# Antibody Fv variants against a bacterial nuclease

The antibody covers a largely helical patch of a bacterial nuclease, where tyrosines and aliphatic side chains lie among charged residues, with loops at the edges. Structures and outcomes here are computed, not measured: each substitution's effect is inferred from how a structure predictor rates the interface.

Target: MDGDTFWLNGVKIRIADIDTPEISEPRCDYEYQLGMRATYRLVELLNDGPFELTTIGSRDEDQYGRKLRVVTRGGRSLGDQLVSEGLARTWTGRREPWC

Starting Fv: VH: EVQLVESGGGLVQPGGSLRLSCAASGFTLSDYIMNWVRQAPGKGLEWVGEIHNNDIIITTHYAESVKGRFTISRDDSKNSLYLQMNSLKTEDTAVYYCARGIVVKLSGGRRSIALDPWGQGTTVTVSS VL: DIVMTQTPLSLSVTPGQPASISCKSSQSLLLLDDHTFLNWVLQKPGQSPQRLIYEVSNRASGVPDRFSGSGSGTDFTLKISRVEAEDVGVYYCMQVLWLITFGQGTKLEIK

Computed backbone of the complex, before any changes:
């Protein structure tokens, strides 16, 4: 689990509309620190109540077998919430460096 | 040697404004999350806020007690951190420290998060 | 905000005797069943705060082994096995899980 992935009922979910800093192999102190904050915030947001998972386009999984989903609550993206808090970036099709 | 040096403290009346500076040496300030922490006379430490930068967005966060009145900024060309304090209250009287957010590597490849170094502090007194 | 509560707020200890400081957080500081975001700092008289303990129990460089930290979740303890004159100051627990907060501080004095 990190800021853009979590486990639900034994299934690994990749939040498809965002990217967050790496915590396993960070390139700098800033990336680790921000990545841990994004992870904490995602846990908090998921635990605040029920949420919906929707696909983006026709694609169900990424190349690693993670389910690609947008996570919403009341029609609002939780990924967009993380972006608004400076903990994530909107996904552009590739991972941008954090340092 | 890694150092932080605060300046700009002084006496100001309630409702006034003051700008603090924090000069960094021995490291590139924009590579880290930088923090302001204050300590009222005879009281404990209180986190004031932080500033961090990725290659795209500068982001700040503040304690509720100062939100809307204080602004953290930095000047990368001068390797300096700033705290703009507006609408000052007597309860803002404190020594103000800047501190660098770092990652400490522990045994077994484990990481922890800490503040190091701290500056020496600069004193702000808000009084009639 | 994560509220950090220290007890006691003041200690007066005879040199060579042990000291113990409790810190409680308003929510668990454990993340990913692996990381516990609790540090201790020391502010000696007339000085800036300095690092003491990282992640519950890991002594910072230069910290004597008479200092030890323990705890989990929301309950943490700092112990000094034999207090020395150089240990005087104010001890703060701090959480670094979210936006940083500190305990109230525990002032340690020598009797």
């Amino acid at each position: 689990m990190d800021g853009d992935t979590f486990w639900l009922n034994g299934v690994k979910i990749r939040i498809a509309d965002i990217d967050t800093p790496e915590i396993s192999e960070p390139r700098c102190d800033y990336e680790y620190q921000l990545g841990m904050r994004a992870t904490y915030r995602l846990v908090e947001l998921l635990n605040d109540g029920p949420f919906e998972l929707t696909t983006i386009g026709s694609r169900d999984e990424d190349q690693y077998g993670r389910k690609l989903r947008v996570v919403t609550r009341g029609g609002r993206s939780l990924g967009d919430q993380l972006v608004s808090e400076g903990l994530a970036r909107t996904w552009t099709g590739r991972r941008e460096p954090w340092c | 040697e890694v150092q932080l040096v605060e300046s700009g403290g002084g006496l100001v009346q309630p409702g006034g404004s003051l700008r603090l500076s924090c000069a960094a040496s021995g490291f590139t300030l924009s590579d880290y999350i930088m923090n302001w922490v204050r300590q009222a006379p005879g009281k404990g430490l209180e986190w004031v806020g932080e500033i961090h930068n990725n290659d795209i967005i500068i982001t700040t966060h503040y304690a509720e007690s100062v939100k809307g009145r204080f602004t953290i900024s930095r000047d990368d060309s001068k390797n300096s951190l700033y705290l703009q304090m507006n609408s000052l209250k007597t309860e803002d009287t404190a020594v103000y420290y800047c501190a660098r957010g770092i990652v400490v590597k522990l045994s077994g490849g484990r990481r922890s998060i800490a503040l190091d170094p701290w500056g020496q502090g600069t004193t702000v007194t808000v009084s009639s | 905000d994560i509220v950090m509560t220290q007890t006691p707020l003041s200690l007066s200890v005879t040199p060579g005797q042990p000291a113990s400081i409790s810190c409680k957080s308003s929510q668990s500081l454990l993340l990913l069943d692996d990381h516990t975001f609790l540090n201790w700092v020391l502010q000696k008289p007339g000085q800036s705060p300095q690092r003491l303990i990282y992640e519950v129990s890991n002594r910072a460089s230069g910290v004597p082994d008479r200092f030890s930290g323990s705890g989990s979740g929301t309950d943490f303890t700092l112990k000094i096995s034999r207090v020395e004159a150089e240990d005087v100051g104010v001890y703060y627990c701090m959480q670094v899980l979210w936006l940083i907060t500190f305990g109230q501080g525990t002032k340690l004095e020598i009797k």

Antibody residues are marked HC (heavy chain) or LC (light chain) and numbered sequentially along each chain; unmarked residues belong to the target. Each round modifies the current lead, initially the starting Fv, and substitutions carry forward only when the variant comes out ahead.

## Round 1

Phenylalanine in place of both HC Asp31 and LC Gln27 is predicted to be strongly deleterious. In the current lead, HC Asp31 grazes Tyr30 and LC Gln27 hydrogen-bonds to Tyr40. Phenylalanine cannot make that bond, but the variant has no reliable pose to show which change matters.

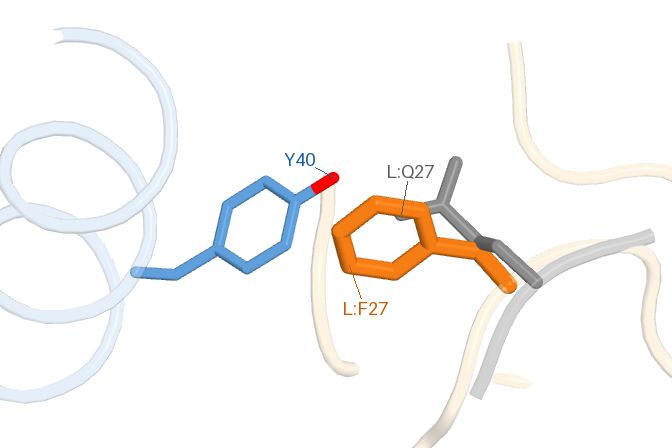
Phenylalanine in place of LC Gln27 near Tyr40, overlaid on the lead's pose, with the old side chain gray, the new orange and target residues blue. Here and below, any dashes link polar atoms that lie close in one sampled model; a bond that most other predictions lack is treated as absent in the text.

## Round 2

Arginine in place of HC Gly101, with phenylalanine in place of LC Gln27, is predicted to be neutral. The arginine hydrogen-bonds to Gln33, which glycine only brushes, but brings its positive charge near Arg37. The phenylalanine trades a hydrogen bond for packing against Tyr40. Gains and losses may cancel, and neither substitution is kept.

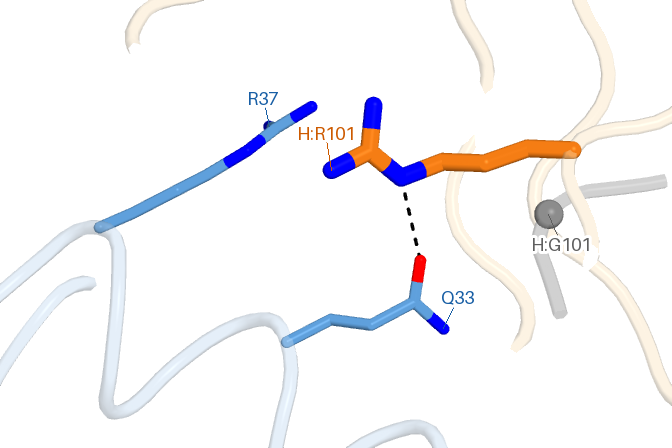
Arginine in place of HC Gly101, with Gln33 and Arg37.

## Round 3

With glutamate in place of HC His52 and histidine in place of HC Arg111, the variant comes out far behind in the prediction. HC His52 normally rests against Tyr30 and Leu34, and HC Arg111 against Pro26 and Tyr32. The new contacts are uncertain, though a carboxylate plausibly suits the first, rather nonpolar spot poorly.

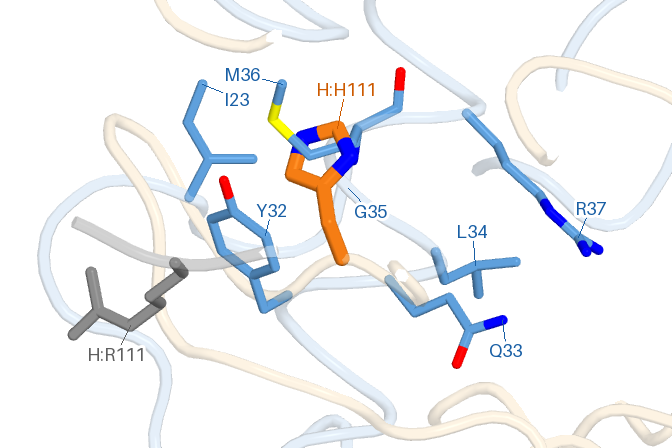
Histidine in place of HC Arg111, overlaid on the lead's pose, with Ile23 and Tyr32 through Arg37.

## Round 4

Arginine in place of HC Val103 and glutamine in place of LC Trp98 give a much poorer predicted binder. The valine lies against Asp29 and Tyr32, while the tryptophan spans Arg37, Tyr40 and Arg41. Flexible polar replacements may sacrifice this packing, although the variant cannot be placed confidently.

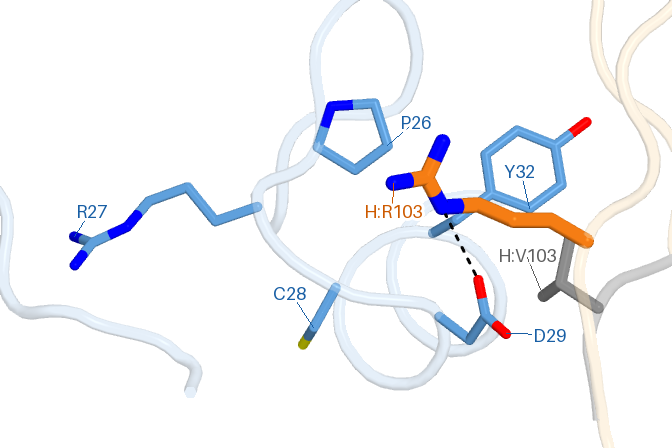
Arginine in place of HC Val103, with Pro26, Asp29 and Tyr32.

## Round 5

Arginine in place of HC Glu50, alongside isoleucine in place of LC Leu97, is predicted to be highly deleterious. The glutamate forms a salt bridge with Arg37, and the leucine contacts Tyr40. No dependable pose emerges; turning attraction into repulsion is a likely cause, but is not tested alone.

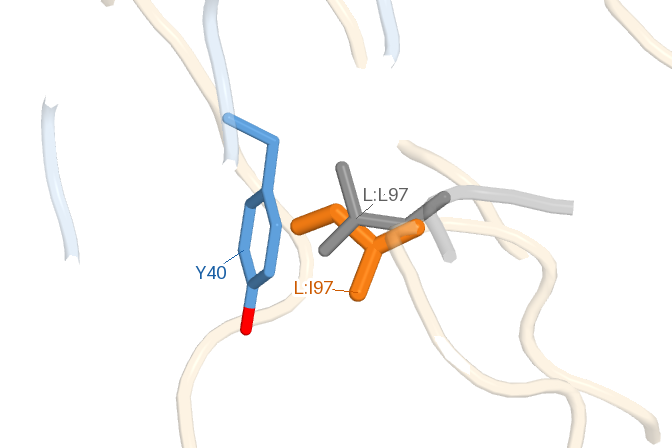
Isoleucine in place of LC Leu97, with Tyr40.

## Round 6

A variant with tryptophan in place of HC His52 and leucine in place of HC Ile102 falls far behind in the prediction. The isoleucine only skims Asp29 and Gln33, whereas the histidine sits against Tyr30 and Leu34. A larger ring might crowd that site, but the modelled complex is too uncertain to tell.

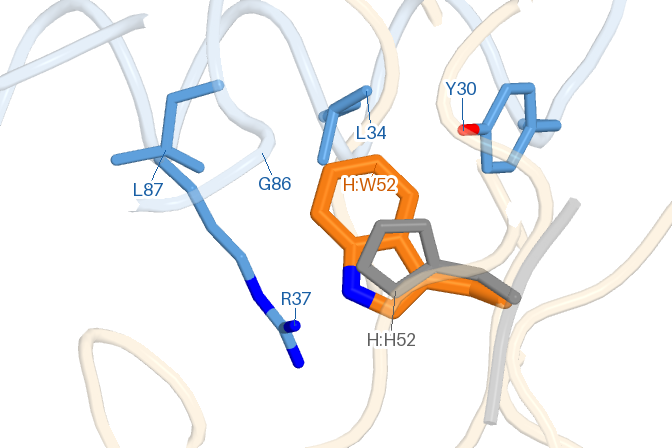
Tryptophan in place of HC His52, overlaid on the lead's pose, with Tyr30, Leu34 and Arg37.

## Round 7

Lysine in place of both HC His52 and LC Trp98 makes a far poorer predicted binder. Two rings that lie against the helix give way to flexible cations, and the antibody finds no settled position. Lost packing and repulsion from Arg37 or Arg41 could both contribute.

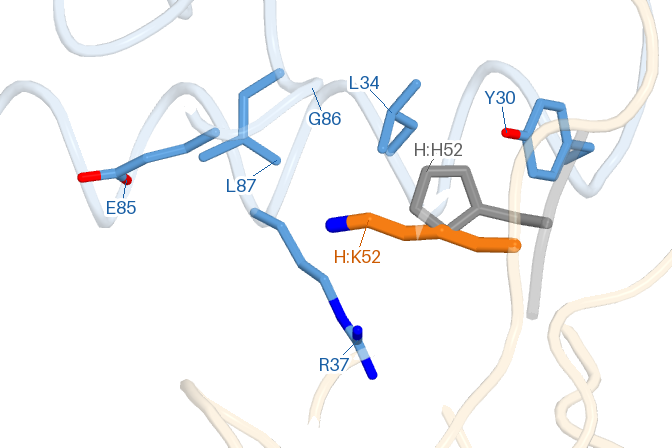
Lysine in place of HC His52, with Tyr30, Leu34 and Arg37.

## Round 8

Threonine in place of HC Val103 and valine in place of LC Leu97 are together predicted to be strongly deleterious. One adds a hydroxyl where the lead meets Asp29 and Tyr32; the other shortens a side chain touching Tyr40. Without a trustworthy pose, the size of the loss is unexplained.

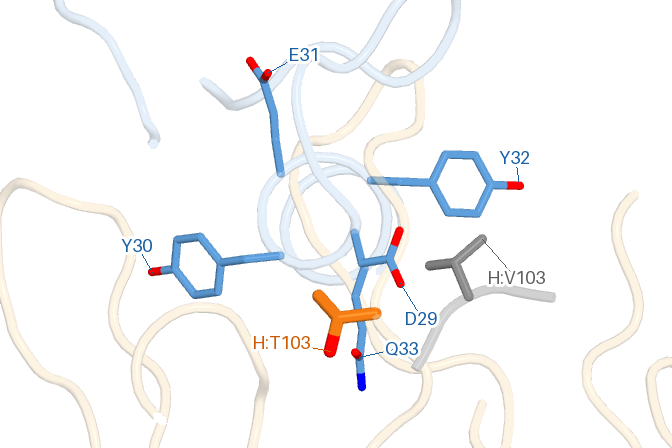
Threonine in place of HC Val103, overlaid on the lead's pose, with Asp29 through Gln33.

## Round 9

Glutamine in place of LC Leu31 comes out far behind in the prediction. The leucine nestles against Thr39 and Tyr40, while the variant has no reliable placement. Since glutamine is similar in size and is the only change, this spot appears to need a hydrophobic side chain.

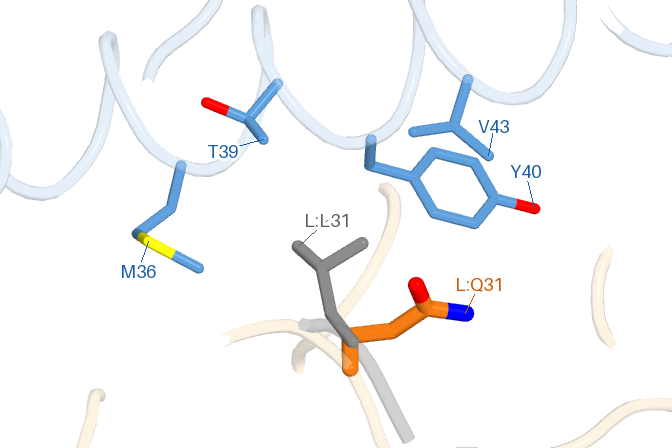
Glutamine in place of LC Leu31, with Met36, Thr39, Tyr40 and Val43.

## Round 10

Isoleucine in place of HC Tyr32, with alanine in place of LC His35, yields a much poorer predicted binder. HC Tyr32 has only a glancing contact with Asp29, while LC His35 leans on Met36. Alanine may leave that methionine less covered, though the new geometry is unresolved.

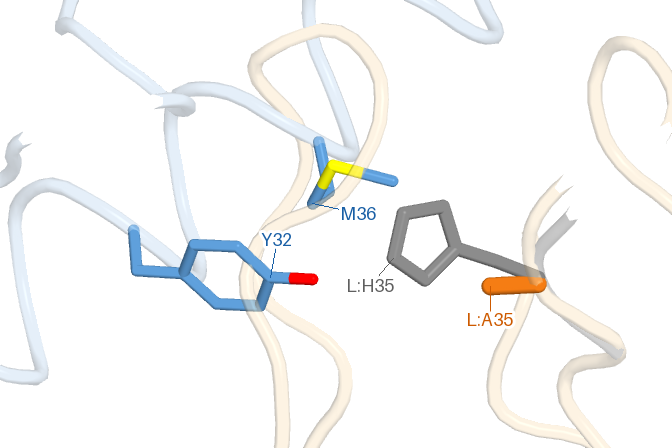
Alanine in place of LC His35, overlaid on the lead's pose, with target Tyr32 and Met36.

## Round 11

Pairing tyrosine in place of LC Gln27 with phenylalanine in place of LC Leu97 is predicted to be highly deleterious. Both original residues meet Tyr40, by a hydrogen bond and by packing respectively. Two added rings may overfill the space, but no credible pose confirms this.

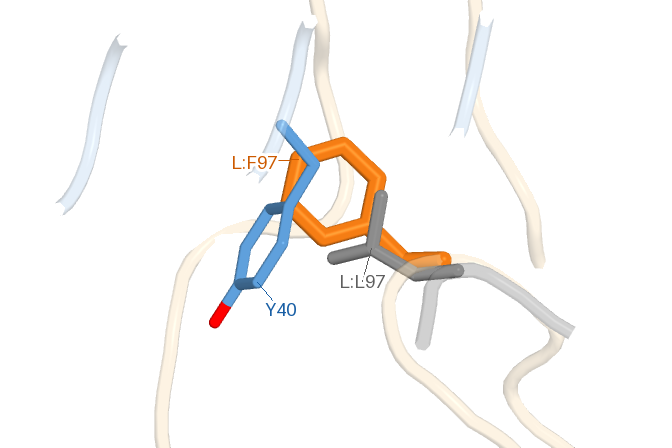
Phenylalanine in place of LC Leu97, with Tyr40.

## Round 12

Tyrosine in place of HC Ile56 and isoleucine in place of HC Gly101 give a better predicted binder, which becomes the current lead. The tyrosine preserves packing against Arg89, and the new isoleucine rests on Gln33, which glycine scarcely reaches. Fuller packing may outweigh the loss of a backbone hydrogen bond between HC Val103 and Asp29, but neither substitution can be credited separately.

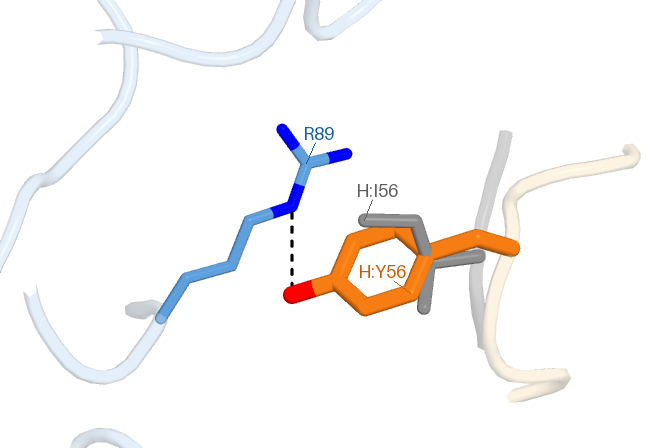
Tyrosine in place of HC Ile56, with Arg89.

## Round 13

Glutamate in place of LC Trp98 is predicted to be deleterious. In the current lead, the tryptophan covers Arg37, Tyr40, Arg41 and Leu87. Glutamate retains only Tyr40 and sits near the like-charged Glu44, so reduced packing and repulsion probably both count against it.

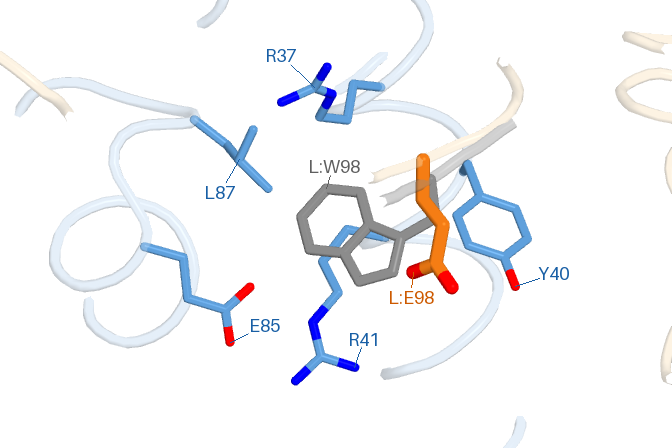
Glutamate in place of LC Trp98, with Arg37, Tyr40, Arg41 and Leu87.

## Round 14

With aspartate in place of HC Tyr56 and lysine in place of LC Trp98, the design lands far behind in the prediction. The aspartate loses the tyrosine's contact with Arg89, and the neighbouring HC Asp55 loses its salt bridge to that arginine. Lysine pairs with Glu44 but keeps only Tyr40 of the tryptophan's partners. Either site could account for the drop.

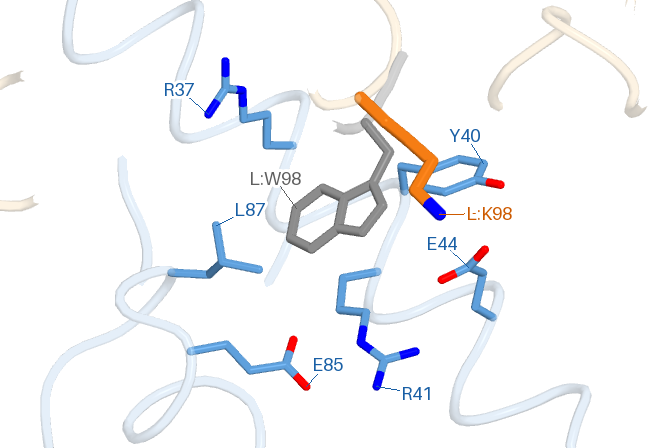
Lysine in place of LC Trp98, with Arg37, Tyr40, Arg41 and Glu44.

## Round 15

Glycine in place of HC Asn53 is predicted to be beneficial and joins the current lead. Asparagine hardly reaches Tyr30, whereas glycine makes a backbone hydrogen bond with it. Glycine's conformational freedom may let CDR-H2 settle into a shape that allows this bond.

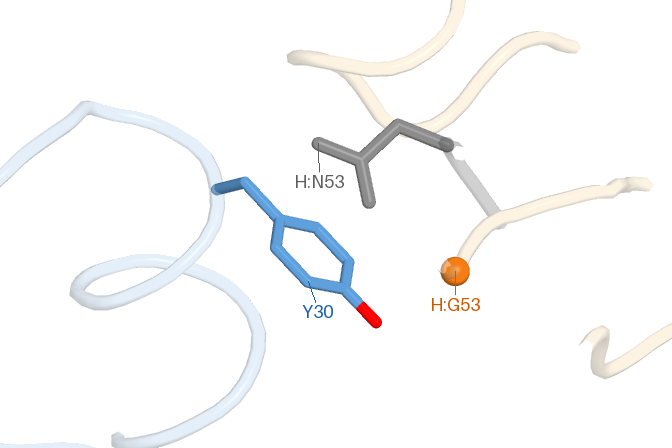
Glycine in place of HC Asn53, with Tyr30.

## Round 16

Alanine in place of both HC Arg111 and HC Ser112 comes out ahead in the prediction, and both are kept. HC Ala111 retains the contact with Tyr32 but gives up Pro26; HC position 112 has no stable target contact before or after. Elsewhere, HC Thr59 and HC His61 gain packing against Glu85. A small shift of the antibody may be responsible, since the local contacts do not explain the gain.

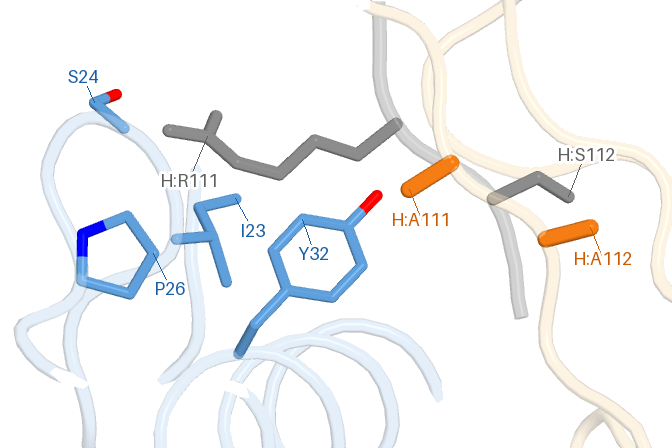
Alanine in place of HC Arg111 and HC Ser112, with Ile23, Ser24, Pro26 and Tyr32.

## Round 17

Phenylalanine in place of HC Ile33, with lysine in place of LC Trp98, produces a far poorer predicted binder. The phenylalanine keeps Tyr30 and Gln33 and adds Leu34 and Arg37, but lysine holds only Tyr40. The HC Gly53 hydrogen bond and HC Asp55 salt bridge also disappear, and the added packing apparently cannot compensate.

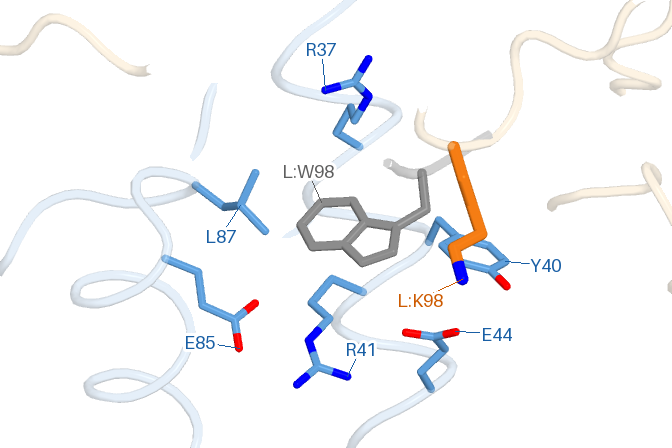
Lysine in place of LC Trp98, with Arg37, Tyr40, Arg41 and Leu87.

## Round 18

On its own, lysine in place of LC Trp98 is predicted to be strongly deleterious. It keeps Tyr40 and forms a salt bridge with Glu44, yet loses Arg37, Arg41 and Leu87. An ion pair seems a poor exchange for the broad indole ring. This substitution could suffice to explain rounds 7, 14 and 17, leaving its partners' effects there unknown.

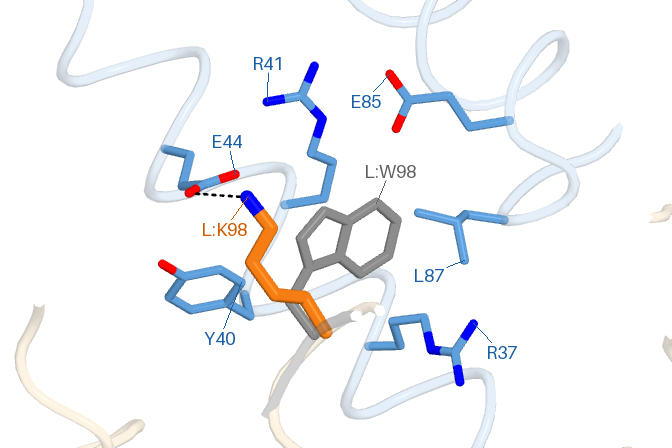
Lysine in place of LC Trp98, with Tyr40, Arg41, Glu44 and Leu87.

## What the predictions favor

The best design is the round 16 lead, a far better predicted binder than the start. It carries HC Gly53, HC Tyr56, HC Ile101, HC Ala111 and HC Ala112, with the light chain unchanged.

Final Fv: VH: EVQLVESGGGLVQPGGSLRLSCAASGFTLSDYIMNWVRQAPGKGLEWVGEIHGNDYIITTHYAESVKGRFTISRDDSKNSLYLQMNSLKTEDTAVYYCARIIVVKLSGGRAAIALDPWGQGTTVTVSS VL: DIVMTQTPLSLSVTPGQPASISCKSSQSLLLLDDHTFLNWVLQKPGQSPQRLIYEVSNRASGVPDRFSGSGSGTDFTLKISRVEAEDVGVYYCMQVLWLITFGQGTKLEIK

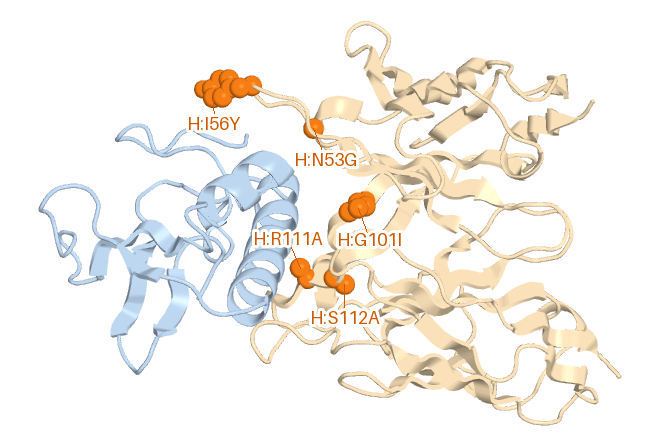
The final complex, target pale blue and antibody pale orange, with side chains that differ from the start as orange spheres.

The predictions favor broad nonpolar cover around Tyr40. The clearest evidence supports tryptophan at LC 98, which also reaches Arg37, Arg41 and Leu87, and a hydrophobic leucine at LC 31. Glycine at HC 53, bonding to Tyr30 through the backbone, is likewise supported by a single substitution.

Evidence from paired substitutions is less certain. It favors an acid at HC 50 facing Arg37, histidine at HC 52, and aliphatic side chains at HC 101, HC 103 and LC 97. It also supports alanines at HC 111 and HC 112, and tyrosine at HC 56, which hydrogen-bonds to Glu96 in the final model while HC Asp55 pairs with Arg89.

The predictions argue against either charge at LC 98, a polar side chain at LC 31 and, more tentatively, reversing the charge at HC 50 or crowding Tyr40 with extra rings.